Researcher: The surface this binder covers on the bacterial glycine cleavage system H protein spans strands, loops and a short helix, with both hydrophobic and charged side chains exposed.

The target sequence is: MSLANDCLYHIEHAWVKRIEGDDVLIGVSDFAQDTLGDIVEVYPPTVGSTISLGVPFGSLESRKTVSDLIAPVSGVVMEVNKALISEPFLINDDPHGKGWIVKVKMSNPGELDLLIDVDGYKAAVGV

The starting binder, an 80-residue minibinder, is: SAEIQRRIADLEGRIRPLRAESDRLDAELDELEALGGRSAGERREIERQIAAVEAALEPVRQQLRPLMLQLLDLQERAFQ

Folding the sequences together gives this model.
Amino acid sequence: MSLANDCLYHIEHAWVKRIEGDDVLIGVSDFAQDTLGDIVEVYPPTVGSTISLGVPFGSLESRKTVSDLIAPVSGVVMEVNKALISEPFLINDDPHGKGWIVKVKMSNPGELDLLIDVDGYKAAVGV
Amino acid sequence: SAEIQRRIADLEGRIRPLRAESDRLDAELDELEALGGRSAGERREIERQIAAVEAALEPVRQQLRPLMLQLLDLQERAFQ
């Protein structure tokens, strides 16, 4: 299992990586993709829409189930990773890199203080 | 613009039925994958049905992908 030191984690298994200012990338953790299995479809949010901490903002379909994506921060969706439309398996192969799902401009950057660092997340999921 | 918004609405209308069909076929695939054949013949028949559903899914997904890419692009343009 490969978790990223430059990410913060939500307990519902989304990671957050700050790129510049209040802009962040969001995806699902290596633990989450391993638990879900092969991802076959991504249901992204609308570009320009608002997401709210703790609220579903999209979903992932695996061979076994459809799972909600729970927002780890509040903000506006600036971009969706178009590669995932054709290659959803990037979430499995490189969840913290090429498998990023959305870029969000945070509306409340203080929410990052509620997230878990990599060591805390490892403890929470038992790794 | 009114043109971009009209294109978005058109794409959403074309995507919705294809998404519904994809979801239905995925559900059928899930049901088949949960089955267990007790004989070699039963397992082969289940495998054949899985292949048929997968073959039906592929053209639906191929139609969805370009529409989704166009929709995301138009949403970005409308958002700017």

Modeller: All structures and binding effects here are computed estimates, untested by experiment. Each mutant is compared with the parent sequence, meaning the best design up to that point.

Researcher: What happens on changing the binder's phenylalanine 79 to arginine, in helix 2?

Modeller: The modelled interaction gets far weaker. Phe79 rests against the target's Val47, Gly48, Val76 and Met78, whereas with arginine the binder cannot be placed reliably. That nonpolar patch probably offers a charged group little compensation for the water it would shed.

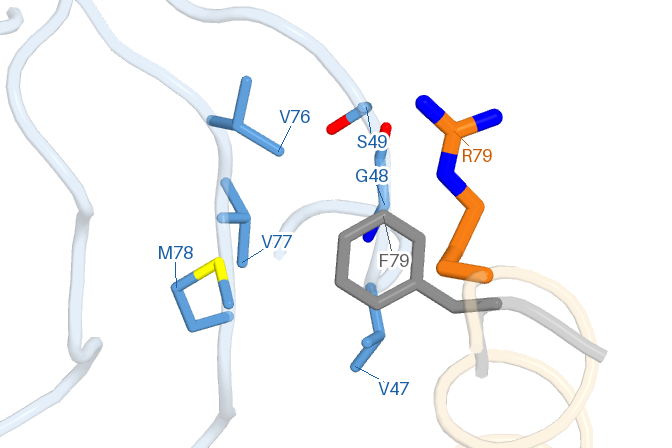
Phenylalanine 79 to arginine, overlaid on the parent's pose, with the old side chain gray, the new one orange and target residues, including Val47, Gly48, Val76 and Met78, blue. In every panel, a dashed line is a polar contact in that particular model; the discussion ignores those that don't recur across predictions.

Researcher: And aspartate 23 to glutamate, in helix 1?

Modeller: Predicted binding is about the same. Asp23 hydrogen-bonds to the target's Tyr43 but lies near the negative charge of its Glu61, while Glu23 only grazes both. Losing a favorable contact and an unfavorable one together may even out.

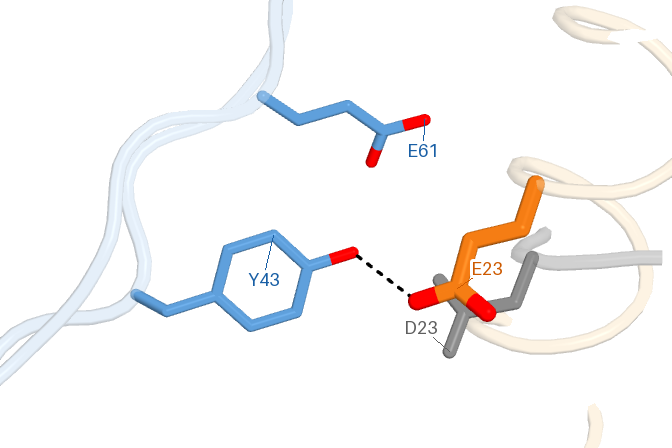
Aspartate 23 to glutamate, beside target Tyr43 and Glu61.

Researcher: What about glutamate 31 to arginine, on the same helix?

Modeller: Expected affinity hardly moves. Neither side chain keeps a consistent contact with the target. A salt bridge appears elsewhere, between binder Arg61 and target Glu61, without any evident benefit.

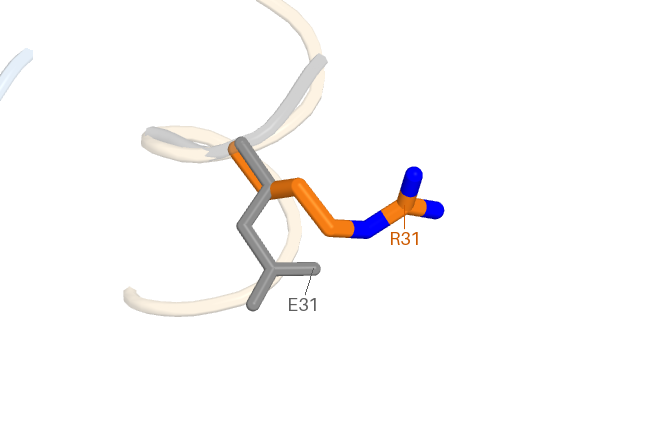
Glutamate 31 to arginine, with the parent overlaid on the new pose and no target residue near enough to draw.

Researcher: How does phenylalanine 79 to glutamate fare?

Modeller: It is expected to hurt badly. The ring that covered the patch around target Val47 and Met78 is gone, and no dependable binding arrangement emerges. Since both charges fare poorly here, the likely need is for a nonpolar side chain.

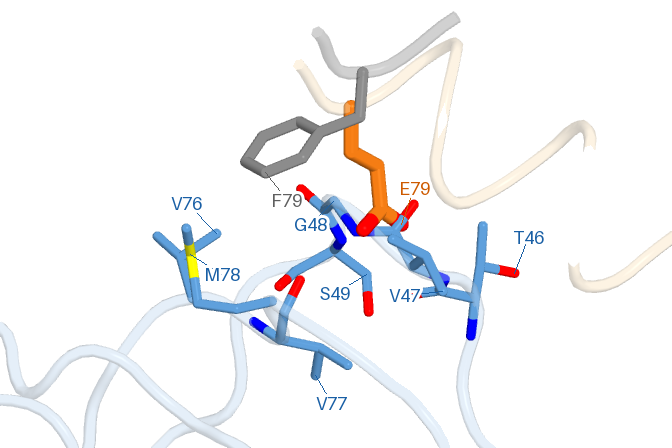
Phenylalanine 79 to glutamate, overlaid on the parent's pose near target Val47, Gly48, Val76 and Met78.

Researcher: What does aspartate 30 to glutamate do in helix 1?

Modeller: It leaves the modelled interaction essentially unchanged, so it is not kept. Asp30 skims the target's Arg63, and Glu30 skims its Lys64 and Thr65. The extra methylene moves the carboxylate without giving it a firm partner in this pose.

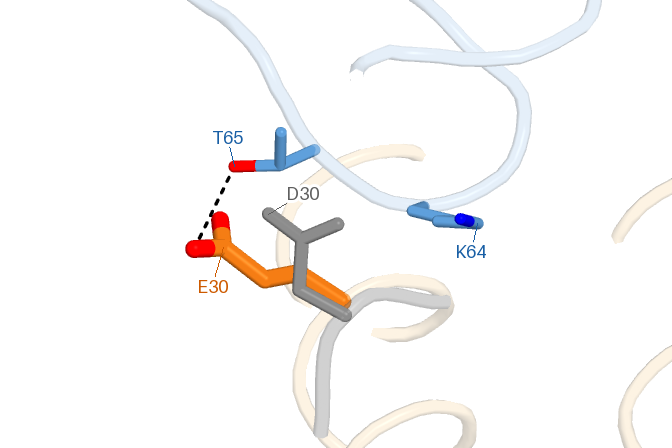
Aspartate 30 to glutamate near target Lys64 and Thr65, with the parent overlaid on the new pose.

Researcher: And glutamate 54 to methionine, in helix 2?

Modeller: This mutant is predicted to bind about as well as the parent sequence. Glu54 forms a salt bridge with the target's Arg63, and methionine lies against that same arginine. Packing may make up for the lost charge pair.

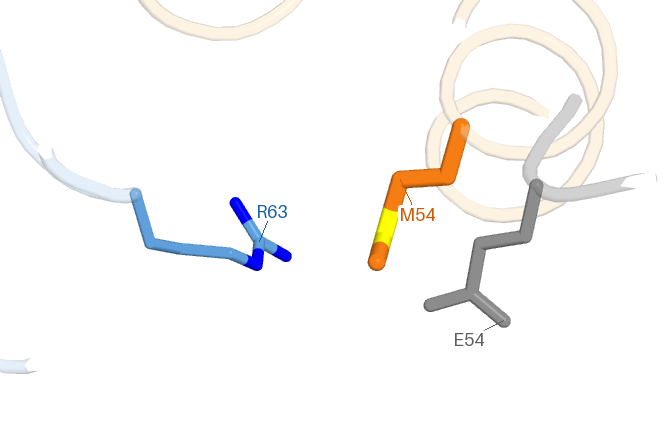
Glutamate 54 to methionine, beside target Arg63.

Researcher: What about leucine 72 to glutamate, further along that helix?

Modeller: That is expected to reduce affinity sharply. Leu72 nestles against the target's Val80, Lys82 and Ile85, and the mutant has no trustworthy placement. Even with a lysine nearby, burying a carboxylate beside valine and isoleucine is probably too costly.

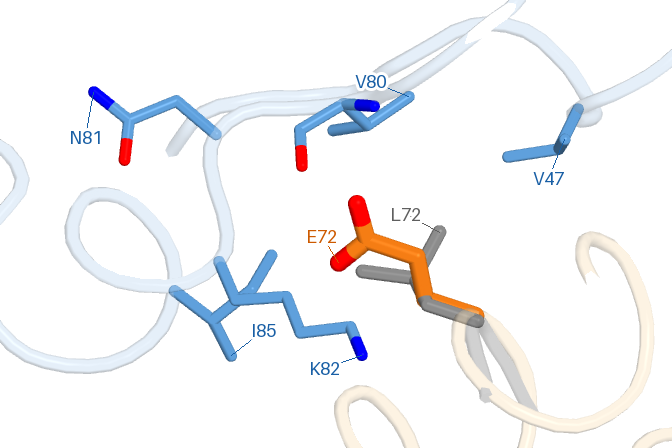
Leucine 72 to glutamate, overlaid on the parent's pose near target Val80, Lys82 and Ile85.

Researcher: And glutamine 75 to aspartate, one turn on?

Modeller: The mutant is predicted to bind more weakly. Gln75 leans on the target's Thr46, but with aspartate the pose is too uncertain to assign contacts. A shorter, charged side chain may cover that loop less well.

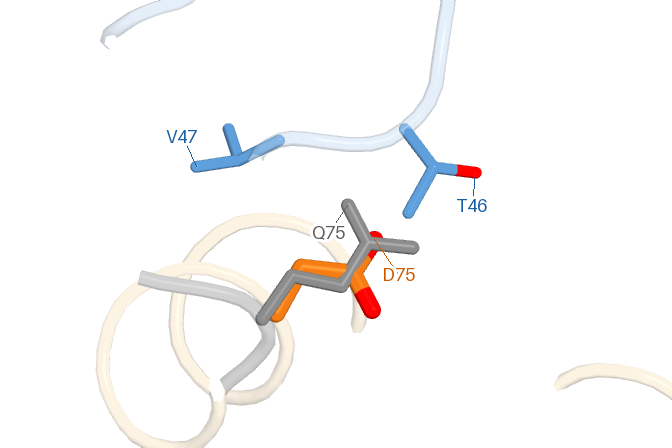
Glutamine 75 to aspartate, beside target Thr46 and Val47.

Researcher: What comes of changing aspartate 26 to methionine, in helix 1?

Modeller: The modelled interaction gets much stronger, and this mutant becomes the parent sequence. Asp26 presses against the target's Glu61, putting two negative charges together. Met26 keeps that contact without the charge and also reaches target Thr65 and Val66. Relief of repulsion and added packing plausibly both contribute.

Other binder residues adjust too. Arg19 gains a hydrogen bond to target Ser59, and Ser22 gains them to target Tyr43 and Glu61. Meanwhile, binder Asp23 loses its bond to Tyr43 and its closeness to Glu61, and binder Met68 leaves target Pro44.

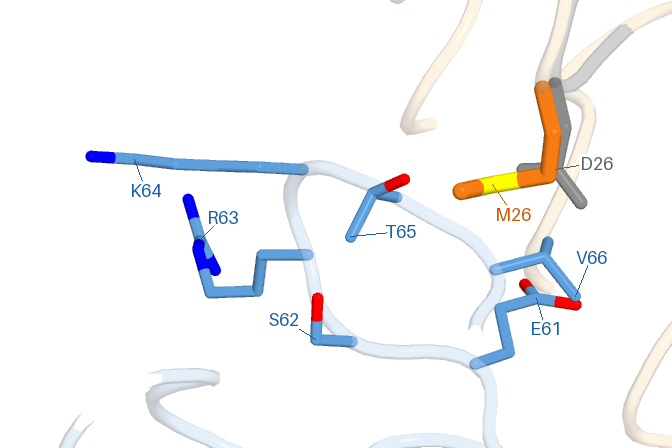
Aspartate 26 to methionine near target Glu61, Thr65 and Val66, with the earlier binder overlaid on the new pose.

Researcher: With Met26 in place, what about phenylalanine 79 to isoleucine?

Modeller: It is expected to hurt. Of the ring's target partners, isoleucine retains only Met78, suggesting that this smaller, branched side chain cannot span the patch. Binder Glu76 also ends up near the like-charged target Glu79, and the hydrogen bonds from binder Arg19 and Ser22 disappear.

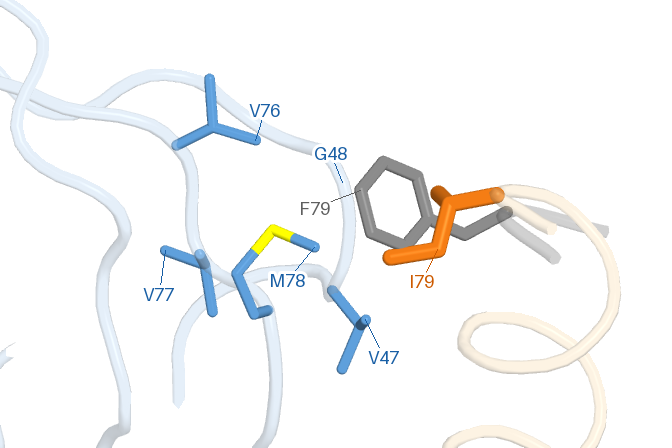
Phenylalanine 79 to isoleucine, beside target Val47, Gly48, Val76 and Met78.

Researcher: And phenylalanine 79 to leucine?

Modeller: Predicted binding is weaker here too. Leucine touches target Gly48 and Met78 but misses Val47 and Val76, with the same pairing of acids and the same lost hydrogen bonds as isoleucine. Hydrophobicity alone seems insufficient, and the ring's broad face probably matters.

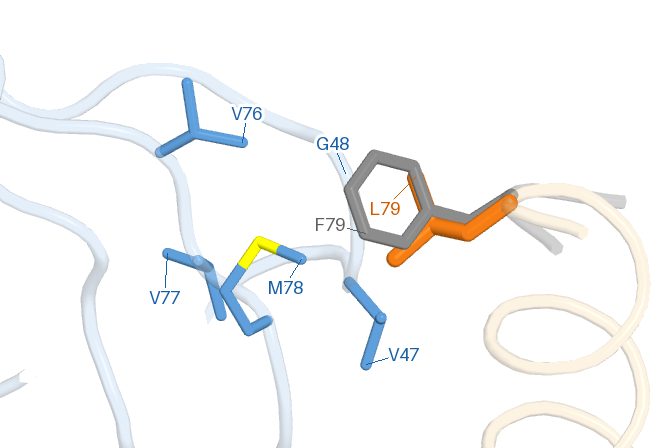
Phenylalanine 79 to leucine, beside target Val47, Gly48, Val76 and Met78.

Researcher: How does glutamate 33 to arginine fare, in helix 1?

Modeller: The replacement is expected to reduce affinity. Glu33, which pairs with target Arg63 in the starting design, only brushes Arg63 and Lys64 in this parent sequence. Arg33 gains a hydrogen bond to the Arg63 backbone, but binder Arg19 and Ser22 lose theirs. Fitting a long, positive side chain beside a positive loop may disturb the rest of the helix.

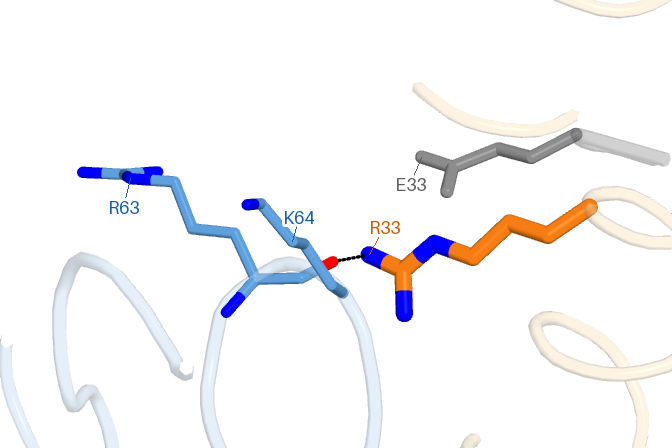
Glutamate 33 to arginine, beside target Arg63 and Lys64.

Researcher: What does aspartate 30 to glutamate do in this parent sequence?

Modeller: Now the mutant is predicted to bind more tightly, and Glu30 is carried forward with Met26. Asp30 hardly reaches target Lys64, whereas Glu30 lies against target Thr65 and hydrogen-bonds to it and to the backbone of Val66. The same replacement is neutral in the starting design, so Met26 probably seats the helix where the extra length becomes useful.

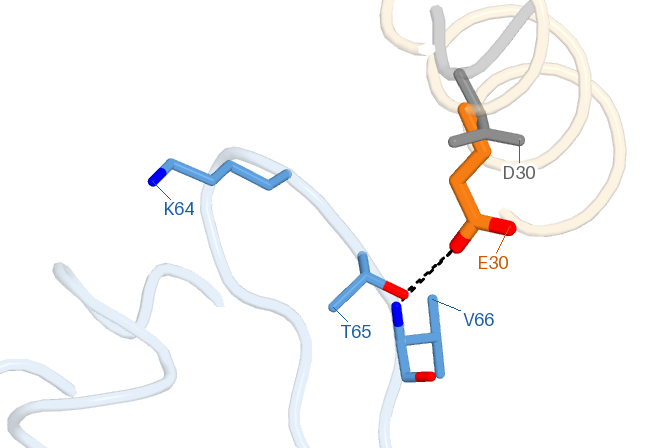
Aspartate 30 to glutamate, beside target Lys64, Thr65 and Val66.

Researcher: What about methionine 26 to glutamine?

Modeller: The modelled interaction gets far weaker. Glutamine still meets target Glu61 but gives up Thr65 and Val66, while binder Arg19 and Ser22 lose their bonds to target Ser59 and Glu61, respectively. Glutamine is also uncharged and similar in length, so methionine's nonpolar packing appears to count beyond simply removing a charge.

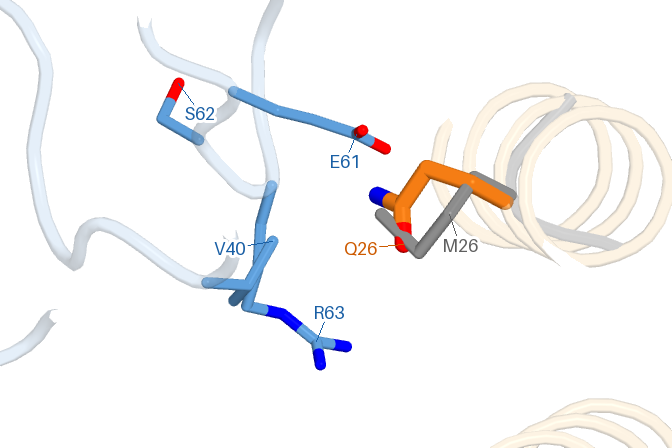
Methionine 26 to glutamine near target Val40, Glu61, Ser62 and Arg63, with the parent overlaid on the new pose.

Researcher: And methionine 68 to valine, in helix 2?

Modeller: A large drop in affinity is expected. Met68 stretches across the target's Glu41, Tyr43 and Ile85, and valine reaches only Ile85. Binder Leu69 picks up target Lys82, but Met26 loses target Val66, and the hydrogen bonds to target Ser59 and Glu61 go. Methionine's reach may help keep both helices seated.

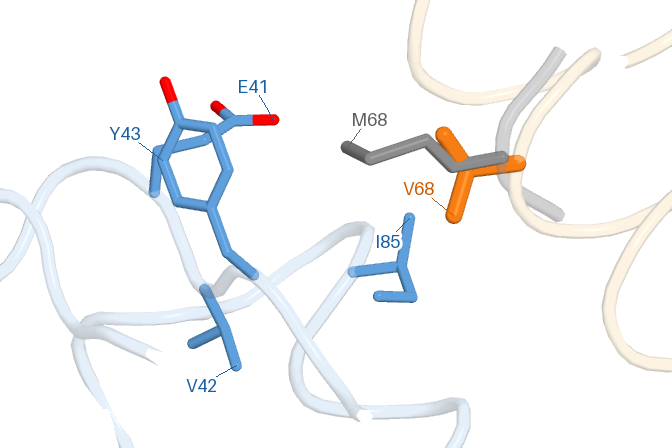
Methionine 68 to valine, beside target Glu41, Tyr43 and Ile85.

Researcher: What happens with arginine 19 to phenylalanine, in helix 1?

Modeller: That mutant is predicted to bind much more weakly. Arg19 lies along target Tyr43 and hydrogen-bonds to Ser59. Phenylalanine preserves the tyrosine contact but has no side-chain donor for the serine. Binder Ser22 also loses its bond to target Glu61, and binder Met68 trades target Tyr43 for Pro44. Arginine's polar tip seems to support the surrounding network.

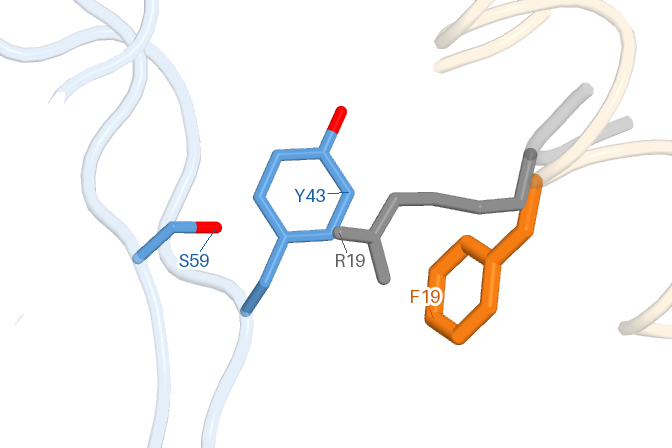
Arginine 19 to phenylalanine, beside target Tyr43 and Ser59.

Researcher: How about leucine 72 to proline?

Modeller: It is expected to hurt greatly. Leu72 here contacts target Pro44, Val80, Lys82 and Ile85, of which proline keeps Val80 and Ile85. Binder Ser22, Glu30 and Met68 also lose their links to target Glu61, Val66 and Ile85, respectively. Proline is shorter and lacks the backbone hydrogen that a helix uses for bonding, so it may distort helix 2 as well.

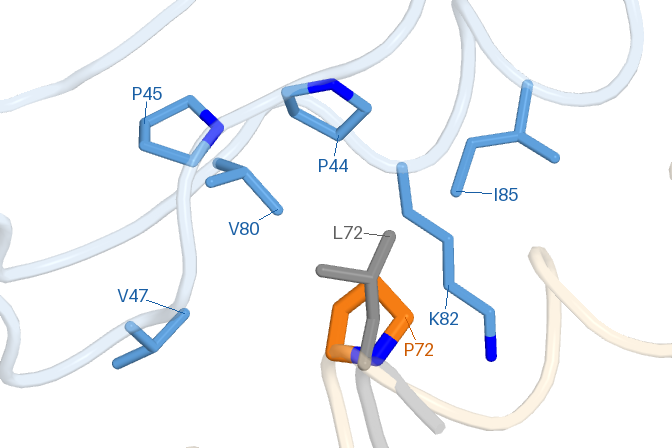
Leucine 72 to proline, beside target Pro44, Val80, Lys82 and Ile85.

Researcher: And arginine 19 to tyrosine?

Modeller: Predicted affinity falls steeply. Tyrosine stays against target Tyr43, but its hydroxyl does not recover the bond to Ser59. Binder Ser22 and Met68 change as they do with phenylalanine, and Glu30 loses its bond to the target's Val66 backbone. New contacts from binder Arg65 to the backbone of target Ile85, and from Leu69 to target Lys82, apparently cannot compensate. A rigid ring seems a poor substitute for arginine's flexible reach.

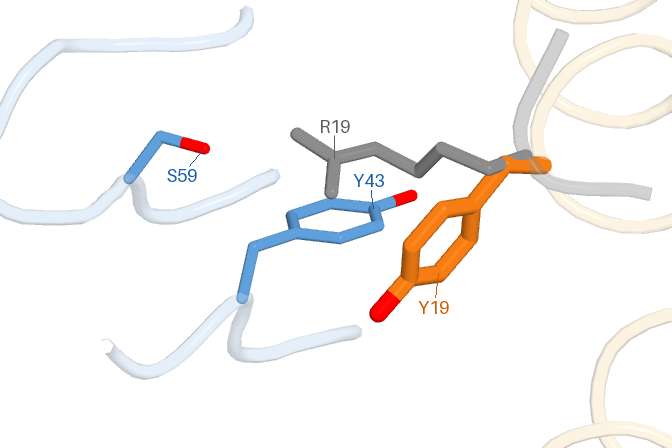
Arginine 19 to tyrosine, beside target Tyr43 and Ser59.

Researcher: What does glutamate 33 to histidine do?

Modeller: It is expected to enhance affinity, and the replacement is kept. Glu33 has no lasting target contact in this parent sequence, while His33 settles against target Lys64. A compact, mostly neutral ring may suit this positive loop better than arginine does, although the arginine mutant comes from a different parent sequence.

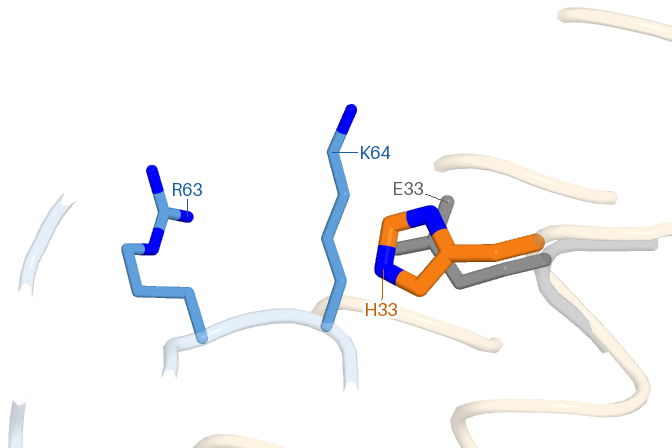
Glutamate 33 to histidine, beside target Arg63 and Lys64.

Researcher: Which design is best overall?

Modeller: The one combining aspartate 26 to methionine, aspartate 30 to glutamate and glutamate 33 to histidine. It is predicted to bind far more tightly than the starting design, with a confidently modelled interface.

Its sequence is: SAEIQRRIADLEGRIRPLRAESDRLMAELEELHALGGRSAGERREIERQIAAVEAALEPVRQQLRPLMLQLLDLQERAFQ

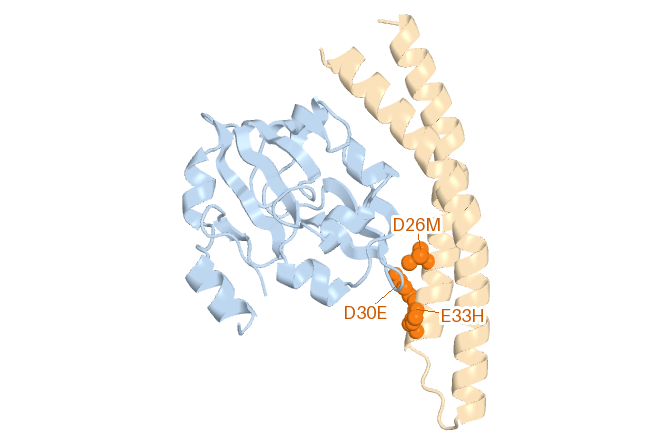
The whole final complex, with the target pale blue, the binder pale orange and side chains that differ from the start as orange spheres.

Researcher: So what does this target want from a binder?

Modeller: On helix 2, the predictions favor broad nonpolar coverage: phenylalanine at 79 over target Val47, Gly48 and Met78, leucine at 72 against Val80 and Ile85, and a long methionine at 68 reaching Tyr43. They also prefer glutamine to aspartate at 75, beside target Thr46.

On helix 1, they favor packing combined with well-placed hydrogen bonds. That means arginine at 19 for target Tyr43 and Ser59, and nonpolar methionine at 26 beside target Glu61, Thr65 and Val66. With that methionine present, glutamate at 30 reaches Thr65 and the Val66 backbone, and histidine at 33 meets target Lys64. Binder positions 23, 31 and 54 tolerate the replacements tried.

The predictions argue against charge or smaller side chains at 79, glutamate or proline at 72, a short side chain at 68, aromatic rings at 19, aspartate or glutamine at 26, and arginine at 33.